The target is a RelE/ParE family toxin from a type II toxin-antitoxin system of Treponema. The site lies across its strands and neighboring loops, where a hydrophobic patch is bordered by charged side chains.

Target sequence: MEVEKKIHADFFKTEQNNEPVRDFLKALSPEDKKSVGADIMAVEMSWPIGYPMVRKLDTDLWEVRTGISDKRIGRIMFTVSGNTMILLDLFDNCVVE

The starting design is a 94-residue helical minibinder: EQELDHETYERILRVLGRLLEAIERSGRFRDRASRRVIEEVRRPLRRAARAFGEETRRARRRGRPRRRRRISRRIRRLIRAALRLILELIRARR

Co-folded model of the target and the binder:
């Protein structure tokens, strides 16, 4: 059951439709896409939200942790403008917590 | 205000560089006045990146482990200044 979202995720786009986060997500397996999507949706449903899922890096800059695979953690940097979380870029690191 | 580690500031600088490059390539900022706006944002970013790199090289020459590398208050301020300007550009375009 879908509850009303607090904010809505959108991808940062250039005028030429380059979307680094979207492009990265398109390359993921269906399972990894689902996992990342669920983490993004959790932020959309519960914003504002903090540790451990979201870390504030600076004024208007946050980072959400997301599992990409069993040995990779993705980090998506985003900013918020109005009711939109704008996904700026994604980094992955092979780190087991 | 929390203290971020060296790796996190490195990631922030990379994101800022990629974002500014994408904004510049968008084609909406080709006239002379727009190029001045981009340069006024690029200048602080370059200052921040240069200072960060020099601090990184200095720490490496002293054998400091990556986990113990710290970023001076001046470098943090430079990174935050560049960040604010770039986020304003991105958020204003929404």
């Amino acid at each position: 059951m879908e509850v009303e979202k607090k904010i809505h995720a959108d991808f940062f786009k250039t005028e030429q439709n380059n979307e680094p986060v979207r492009d990265f997500l398109k390359a993921l397996s269906p399972e990894d896409k689902k996992s990342v999507g669920a983490d993004i949706m959790a932020v959309e449903m519960s914003w504002p939200i903090g540790y451990p899922m979201v870390r504030k890096l600076d004024t208007d800059l946050w980072e959400v942790r997301t599992g990409i695979s069993d040995k990779r953690i993705g980090r998506i940097m985003f900013t918020v403008s109005g009711n939109t979380m704008i996904l700026l870029d994604l980094f992955d690191n092979c780190v087991v917590e | 205000e929390q203290e971020l580690d060296h790796e996190t500031y490195e990631r922030i600088l990379r994101v800022l560089g990629r974002l500014l490059e994408a904004i510049e390539r968008s084609g909406r900022f080709r006239d002379r006045a727009s190029r001045r706006v981009i340069e006024e944002v690029r200048r602080p970013l370059r200052r921040a990146a240069r200072a960060f790199g020099e601090e990184t090289r200095r720490a490496r020459r002293r054998g400091r482990p990556r986990r113990r590398r710290r970023i001076s208050r001046r470098i943090r301020r430079l990174i935050r200044a560049a960040l604010r300007l770039i986020l304003e550009l991105i958020r204003a375009r929404r």

Binder helices 1 and 3 cover the target's F12, L57, L61, M77, L88 and F91, while binder arginines reach acidic residues around them. Nothing here has been tested at the bench: structures and binding effects alike are computed. Each round makes its substitutions in the running best.

## Round 1: S26 and R91

What does S26H+R91S do? The variant is predicted to bind far worse, and it cannot be placed reliably on the target. Binder S26 originally touches target E15 from a loop, while R91 on helix 3 forms a salt bridge with target D60. Serine cannot replace that bridge, though either substitution could be responsible.

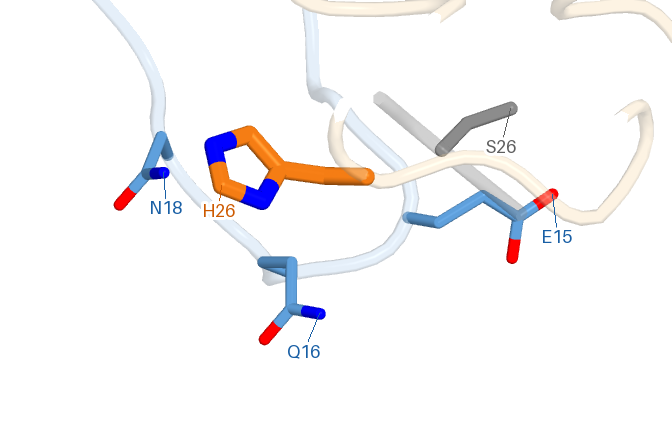
S26H near target E15 and Q16, with the old side chain gray, the new one orange and target residues blue. The close-ups each come from a single predicted structure, whose polar contacts are dashed; only those that persist from model to model count as bonds in the text.

## Round 2: L19, A22 and R80

How does L19M+A22Y+R80M fare? It comes out far behind in the prediction, with no dependable pose. On helix 1, L19 and A22 originally meet target F12, and on helix 3, R80 pairs with target D58. Tyrosine may crowd F12, and methionine at 80 gives up the charge.

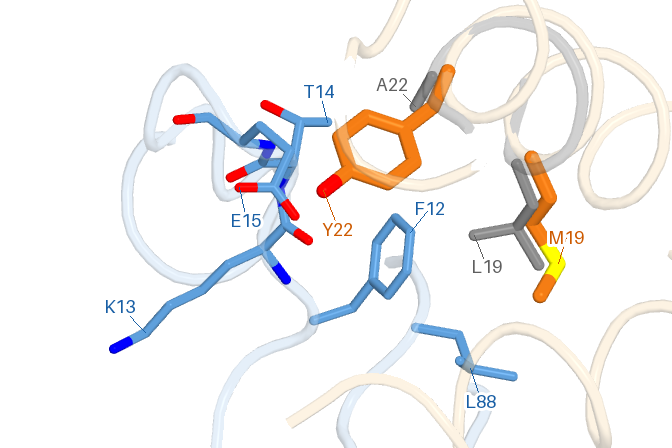
A22Y and L19M, laid onto the earlier pose, near target F12 and L88.

## Round 3: R18 and L19

What about R18S+L19D? The predicted effect is strongly negative, and the binder's placement becomes uncertain. Serine cannot keep R18's salt bridge to target D89, while aspartate puts a charge where leucine rests on target F12 and L88, probably a costly place to bury one.

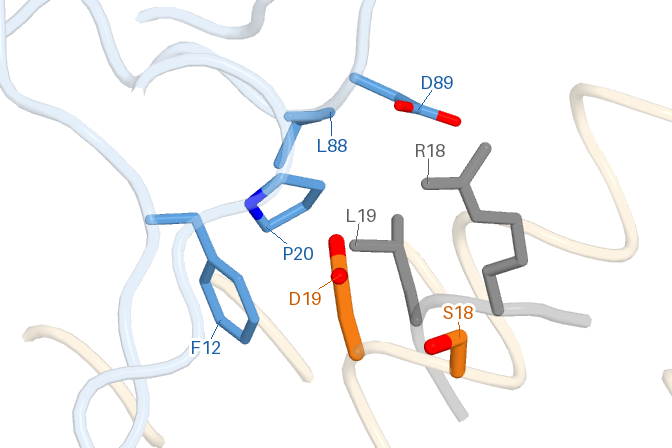
L19D and R18S beside target F12, L88 and D89.

## Round 4: V15, A49 and L83

What follows from V15T+A49V+L83I? The design is predicted to bind better and becomes the running best. On helix 1, T15 gives up valine's contact with target F91 but stays against M77 and adds a hydrogen bond to D89. A valine-sized polar residue plausibly suits this border.

Binder I83 retains leucine's contacts with target D58 and L61, and V49 on helix 2 has no lasting target contact. No substitution can take the credit alone.

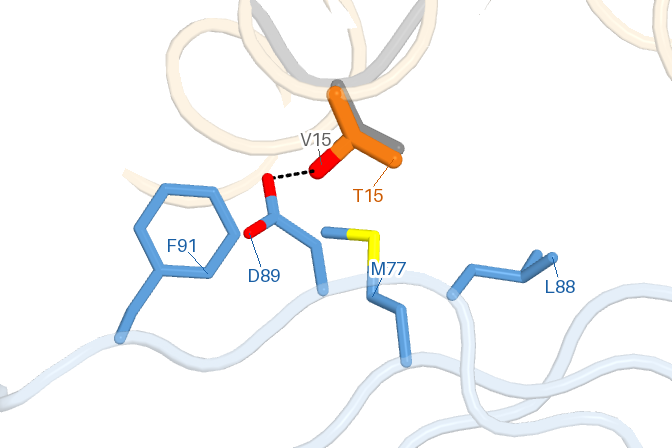
V15T among target M77, L88, D89 and F91.

## Round 5: I83, R91 and R94

Does I83M+R91A+R94E help? This is a poorer predicted binder. A91 loses the salt bridge to target D60, E94 leaves target I86, and M83 moves from target D58 toward D60 and T79 as the pose shifts. The two arginines may help hold this end in place.

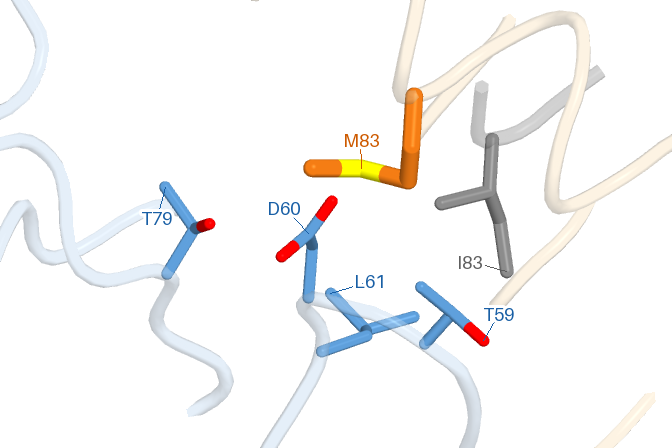
I83M near target D60, L61 and T79, with the old binder laid onto the new pose.

## Round 6: R18, L87 and I90

Where does R18A+L87E+I90V land? Far behind in the prediction, without a trustworthy pose. Alanine removes the charge that pairs with target D89, and valine shortens the side chain facing target F12. Glutamate at 87, on helix 3, would sit beside target D60 and probably repel it.

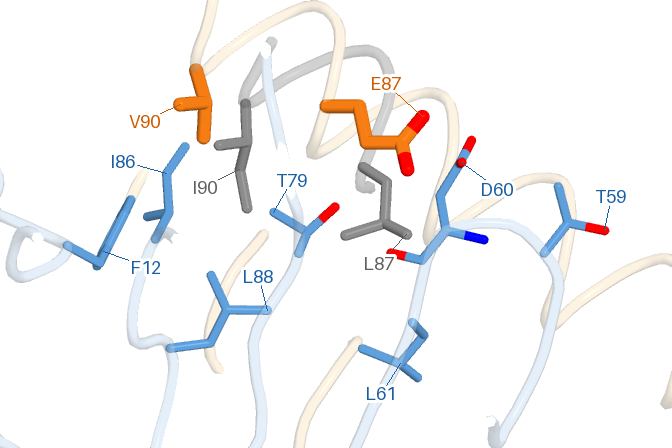
L87E and I90V, laid onto the earlier pose, near target F12, D60 and T79.

## Round 7: E7, R18 and R93

What happens with E7V+R18E+R93S? It is predicted to bind much worse. Binder E7 and R93 have little target contact to lose, so suspicion falls on reversing the charge opposite target D89. That salt bridge disappears, the pose shifts, and binder R11 switches from target E63 to D89.

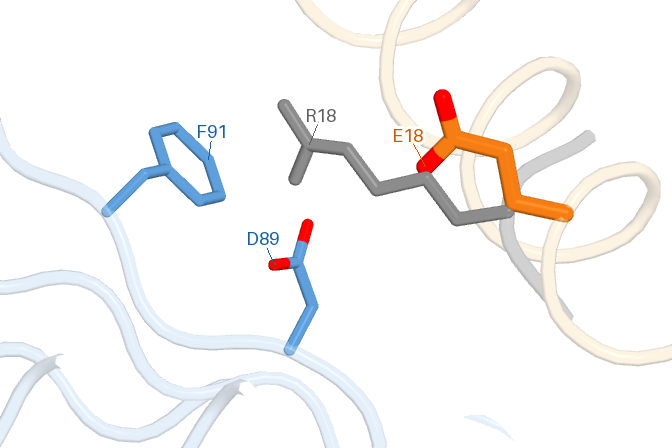
R18E with target D89 and F91.

## Round 8: Q2, R11 and A22

Is Q2H+R11N+A22S an improvement? No, the predicted effect is large and negative. On helix 1, N11 trades arginine's salt bridge with target E63 for a hydrogen bond to N93. Binder I12 also loses target L61 and M77, which may matter more than the glancing contacts at binder positions 2 and 22.

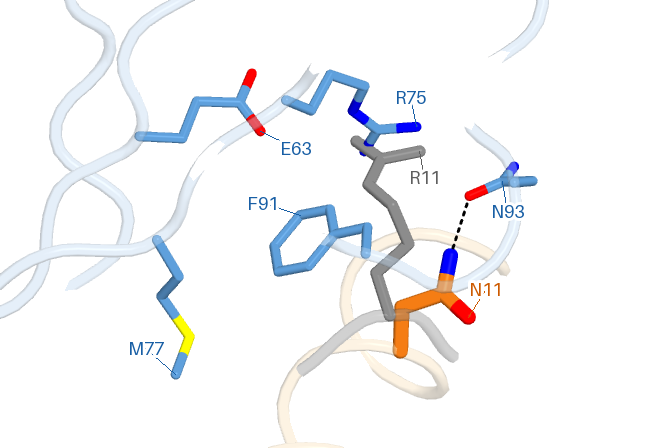
R11N near target E63, F91 and N93.

## Round 9: E21 and R76

How does E21A+R76L fare? It comes out ahead in the prediction, and both substitutions join the running best. Neither position, on helices 1 and 3 respectively, holds a target contact before or after. Elsewhere, binder I90 gains target I86 and L88, and R91 recovers a hydrogen bond to the target's V80 backbone that was lost in round 4. Any benefit seems indirect, and the contacts do not show how it arises.

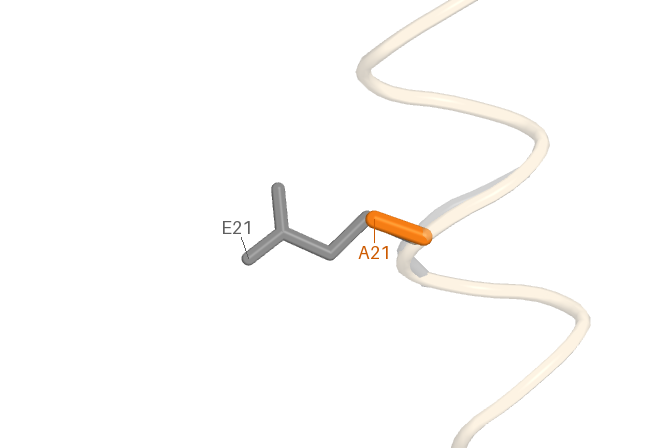
E21A, with no target residue close enough to draw.

## Round 10: R11 and R68

What does R11M+R68E do? The variant is predicted to bind worse. Binder R11 lies near the target's positive R55 and R75, but also pairs with E63. Methionine nestles against target R75, M77 and F91, which may not repay the lost salt bridge. Loop position 68 stays off the interface, though its charge reversal could contribute.

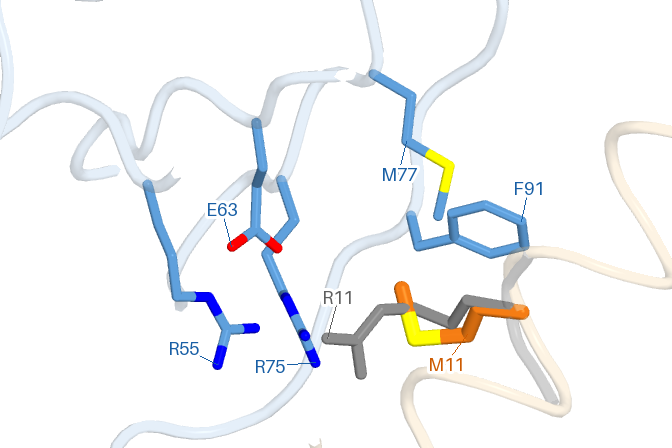
R11M among target R55, E63, R75, M77 and F91.

## Round 11: H6, R11 and R69

And H6V+R11M+R69Q? This is a far poorer predicted binder. M11 makes the same contacts as in round 10, and binder positions 6 and 69 do not engage the target. Binder T8 swaps its hydrogen bond from target R55 to R75, and R14 leaves target F91, but neither clearly explains the larger drop.

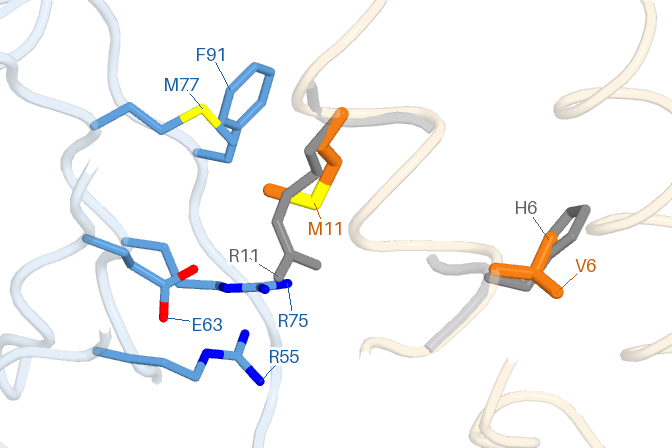
R11M and H6V, with target R55, E63 and R75.

## Round 12: R11 and R91

Does R11K+R91W help? Its predicted effect is negative. Lysine pairs with target D92 instead of E63, so keeping the charge does not preserve the partner. Tryptophan spreads over target T79, V80, S81, T84 and I86 but forfeits the D60 salt bridge, suggesting that broader packing may not replace a charge pair.

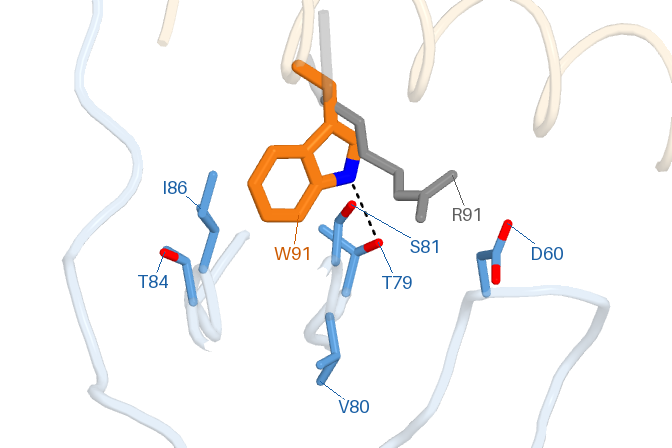
R91W beside target D60, T79, S81 and I86.

## Round 13: R11, R14 and R94

What comes of R11Y+R14L+R94H? Predicted binding is about level, and the running best stays. Y11 loses target E63 but lies against R75 and F91 and hydrogen bonds to N93. L14 keeps target F91, while H94 moves a hydrogen bond from target T84 to D10. The E63 bridge thus appears replaceable in this combination.

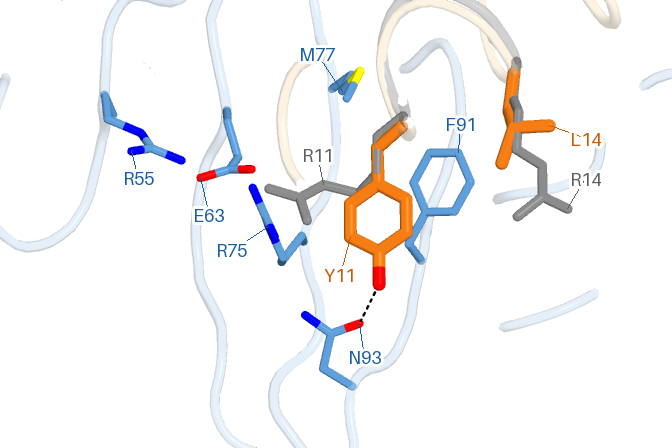
R11Y and R14L near target R75, F91 and N93.

## Round 14: I12 and R94

Where does I12W+R94Y land? It falls far behind in the prediction. On helix 1, W12 keeps target L57 and M77 but loses L61, perhaps because the ring fits less snugly than isoleucine. At the binder's tip, Y94 leaves target S81 and T84 for hydrogen bonds to the F11 and K13 backbone.

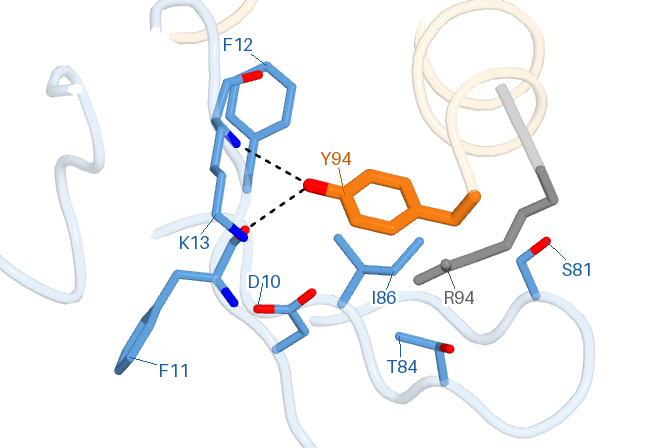
R94Y with target F11, K13, S81 and T84.

## Round 15: R11, F29 and R66

What about R11M+F29Y+R66P? It is predicted to bind far worse. M11 again lacks the bridge to target E63, and Y29 only grazes target F12. Proline at 66 is off the interface but might strain its loop. Binder R91 and R94 also lose hydrogen bonds to the target.

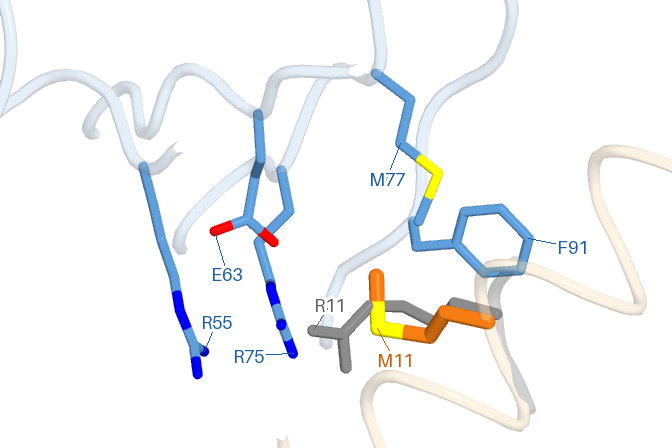
R11M beside target E63, R75, M77 and F91.

## Round 16: L19 and S26

Is L19I+S26R an improvement? No, it is a poorer predicted binder. I19 still meets target F12 and L88, and R26 adds target E15 to serine's contact with T14. The cost may lie on helix 3, where binder I90 loses target I86 and L88.

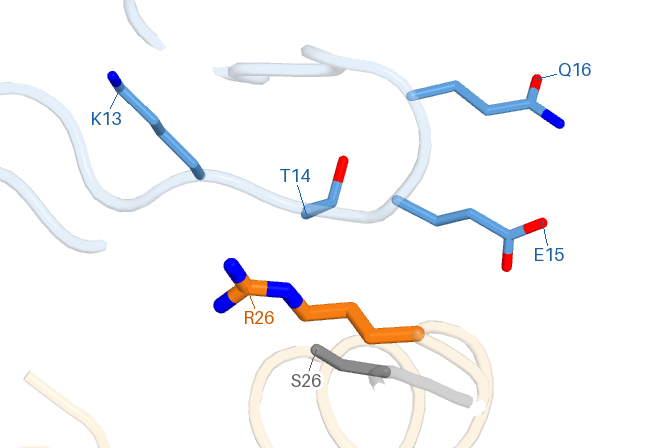
S26R near target T14 and E15.

## Round 17: R28 and I90

What happens with R28K+I90M? The predicted effect is strongly negative. Local contacts do not explain it: K28 still brushes target E15, and M90 still meets target F12, I86 and L88. Flexible methionine may seat the binder differently, since R11 loses its salt bridge and R91 its hydrogen bonds to target V80 and S81.

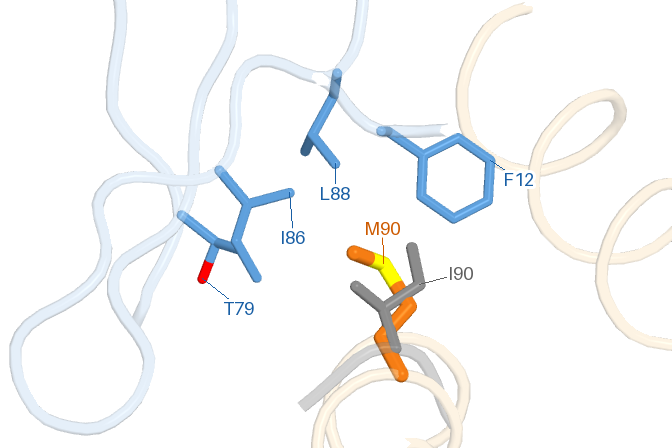
I90M among target F12, T79, I86 and L88.

## Round 18: L19 and R91

How does L19A+R91Y fare? It comes out far behind in the prediction, and no reliable pose emerges. Alanine probably leaves a gap over target F12 and L88, while tyrosine cannot form arginine's salt bridge with target D60.

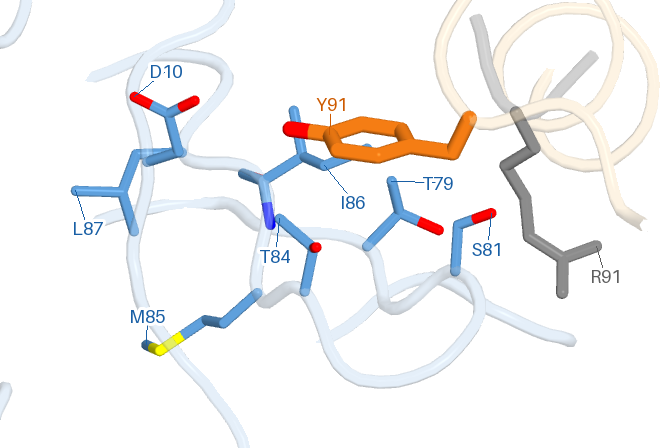
R91Y, laid onto the earlier pose, near target T79, S81 and I86.

## What the predictions favor

The best design overall comes from round 9. It carries V15T+E21A+A49V+R76L+L83I and is predicted to bind far better than the start, with a confidently modelled interface.

Final sequence: EQELDHETYERILRTLGRLLAAIERSGRFRDRASRRVIEEVRRPLRRAVRAFGEETRRARRRGRPRRRRRISRRILRLIRAAIRLILELIRARR

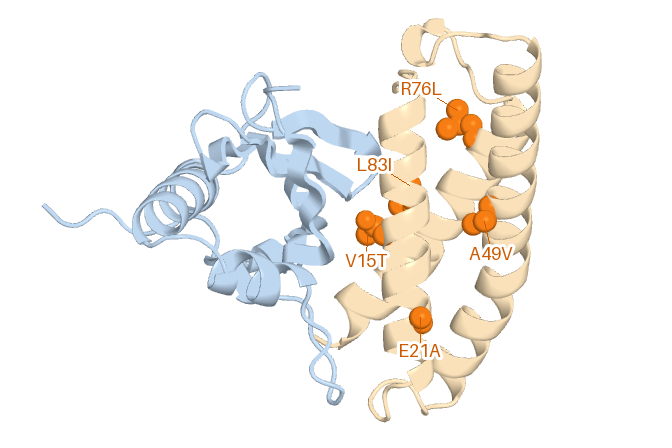
The final complex, with the target pale blue, the binder pale orange and side chains that differ from the start as orange spheres.

The predictions favor medium-sized aliphatic side chains over the target's hydrophobic patch: binder I12 and L19 on helix 1, and I83, L87 and I90 on helix 3. Around them, binder R18, R80 and R91 pair with target D89, D58 and D60 respectively, and the small, polar T15 also reaches D89. Binder position 11 suits arginine, with tyrosine holding level in one combination. Residues outside the interface count too, as A21 and L76 together show.

Because substitutions always come in groups, individual lessons remain inferences. Still, the predictions argue against putting acids on the hydrophobic patch or opposite the target's aspartates, removing binder R18 or R91, using methionine at 11, or reshaping the side chains at binder positions 12, 19 and 90.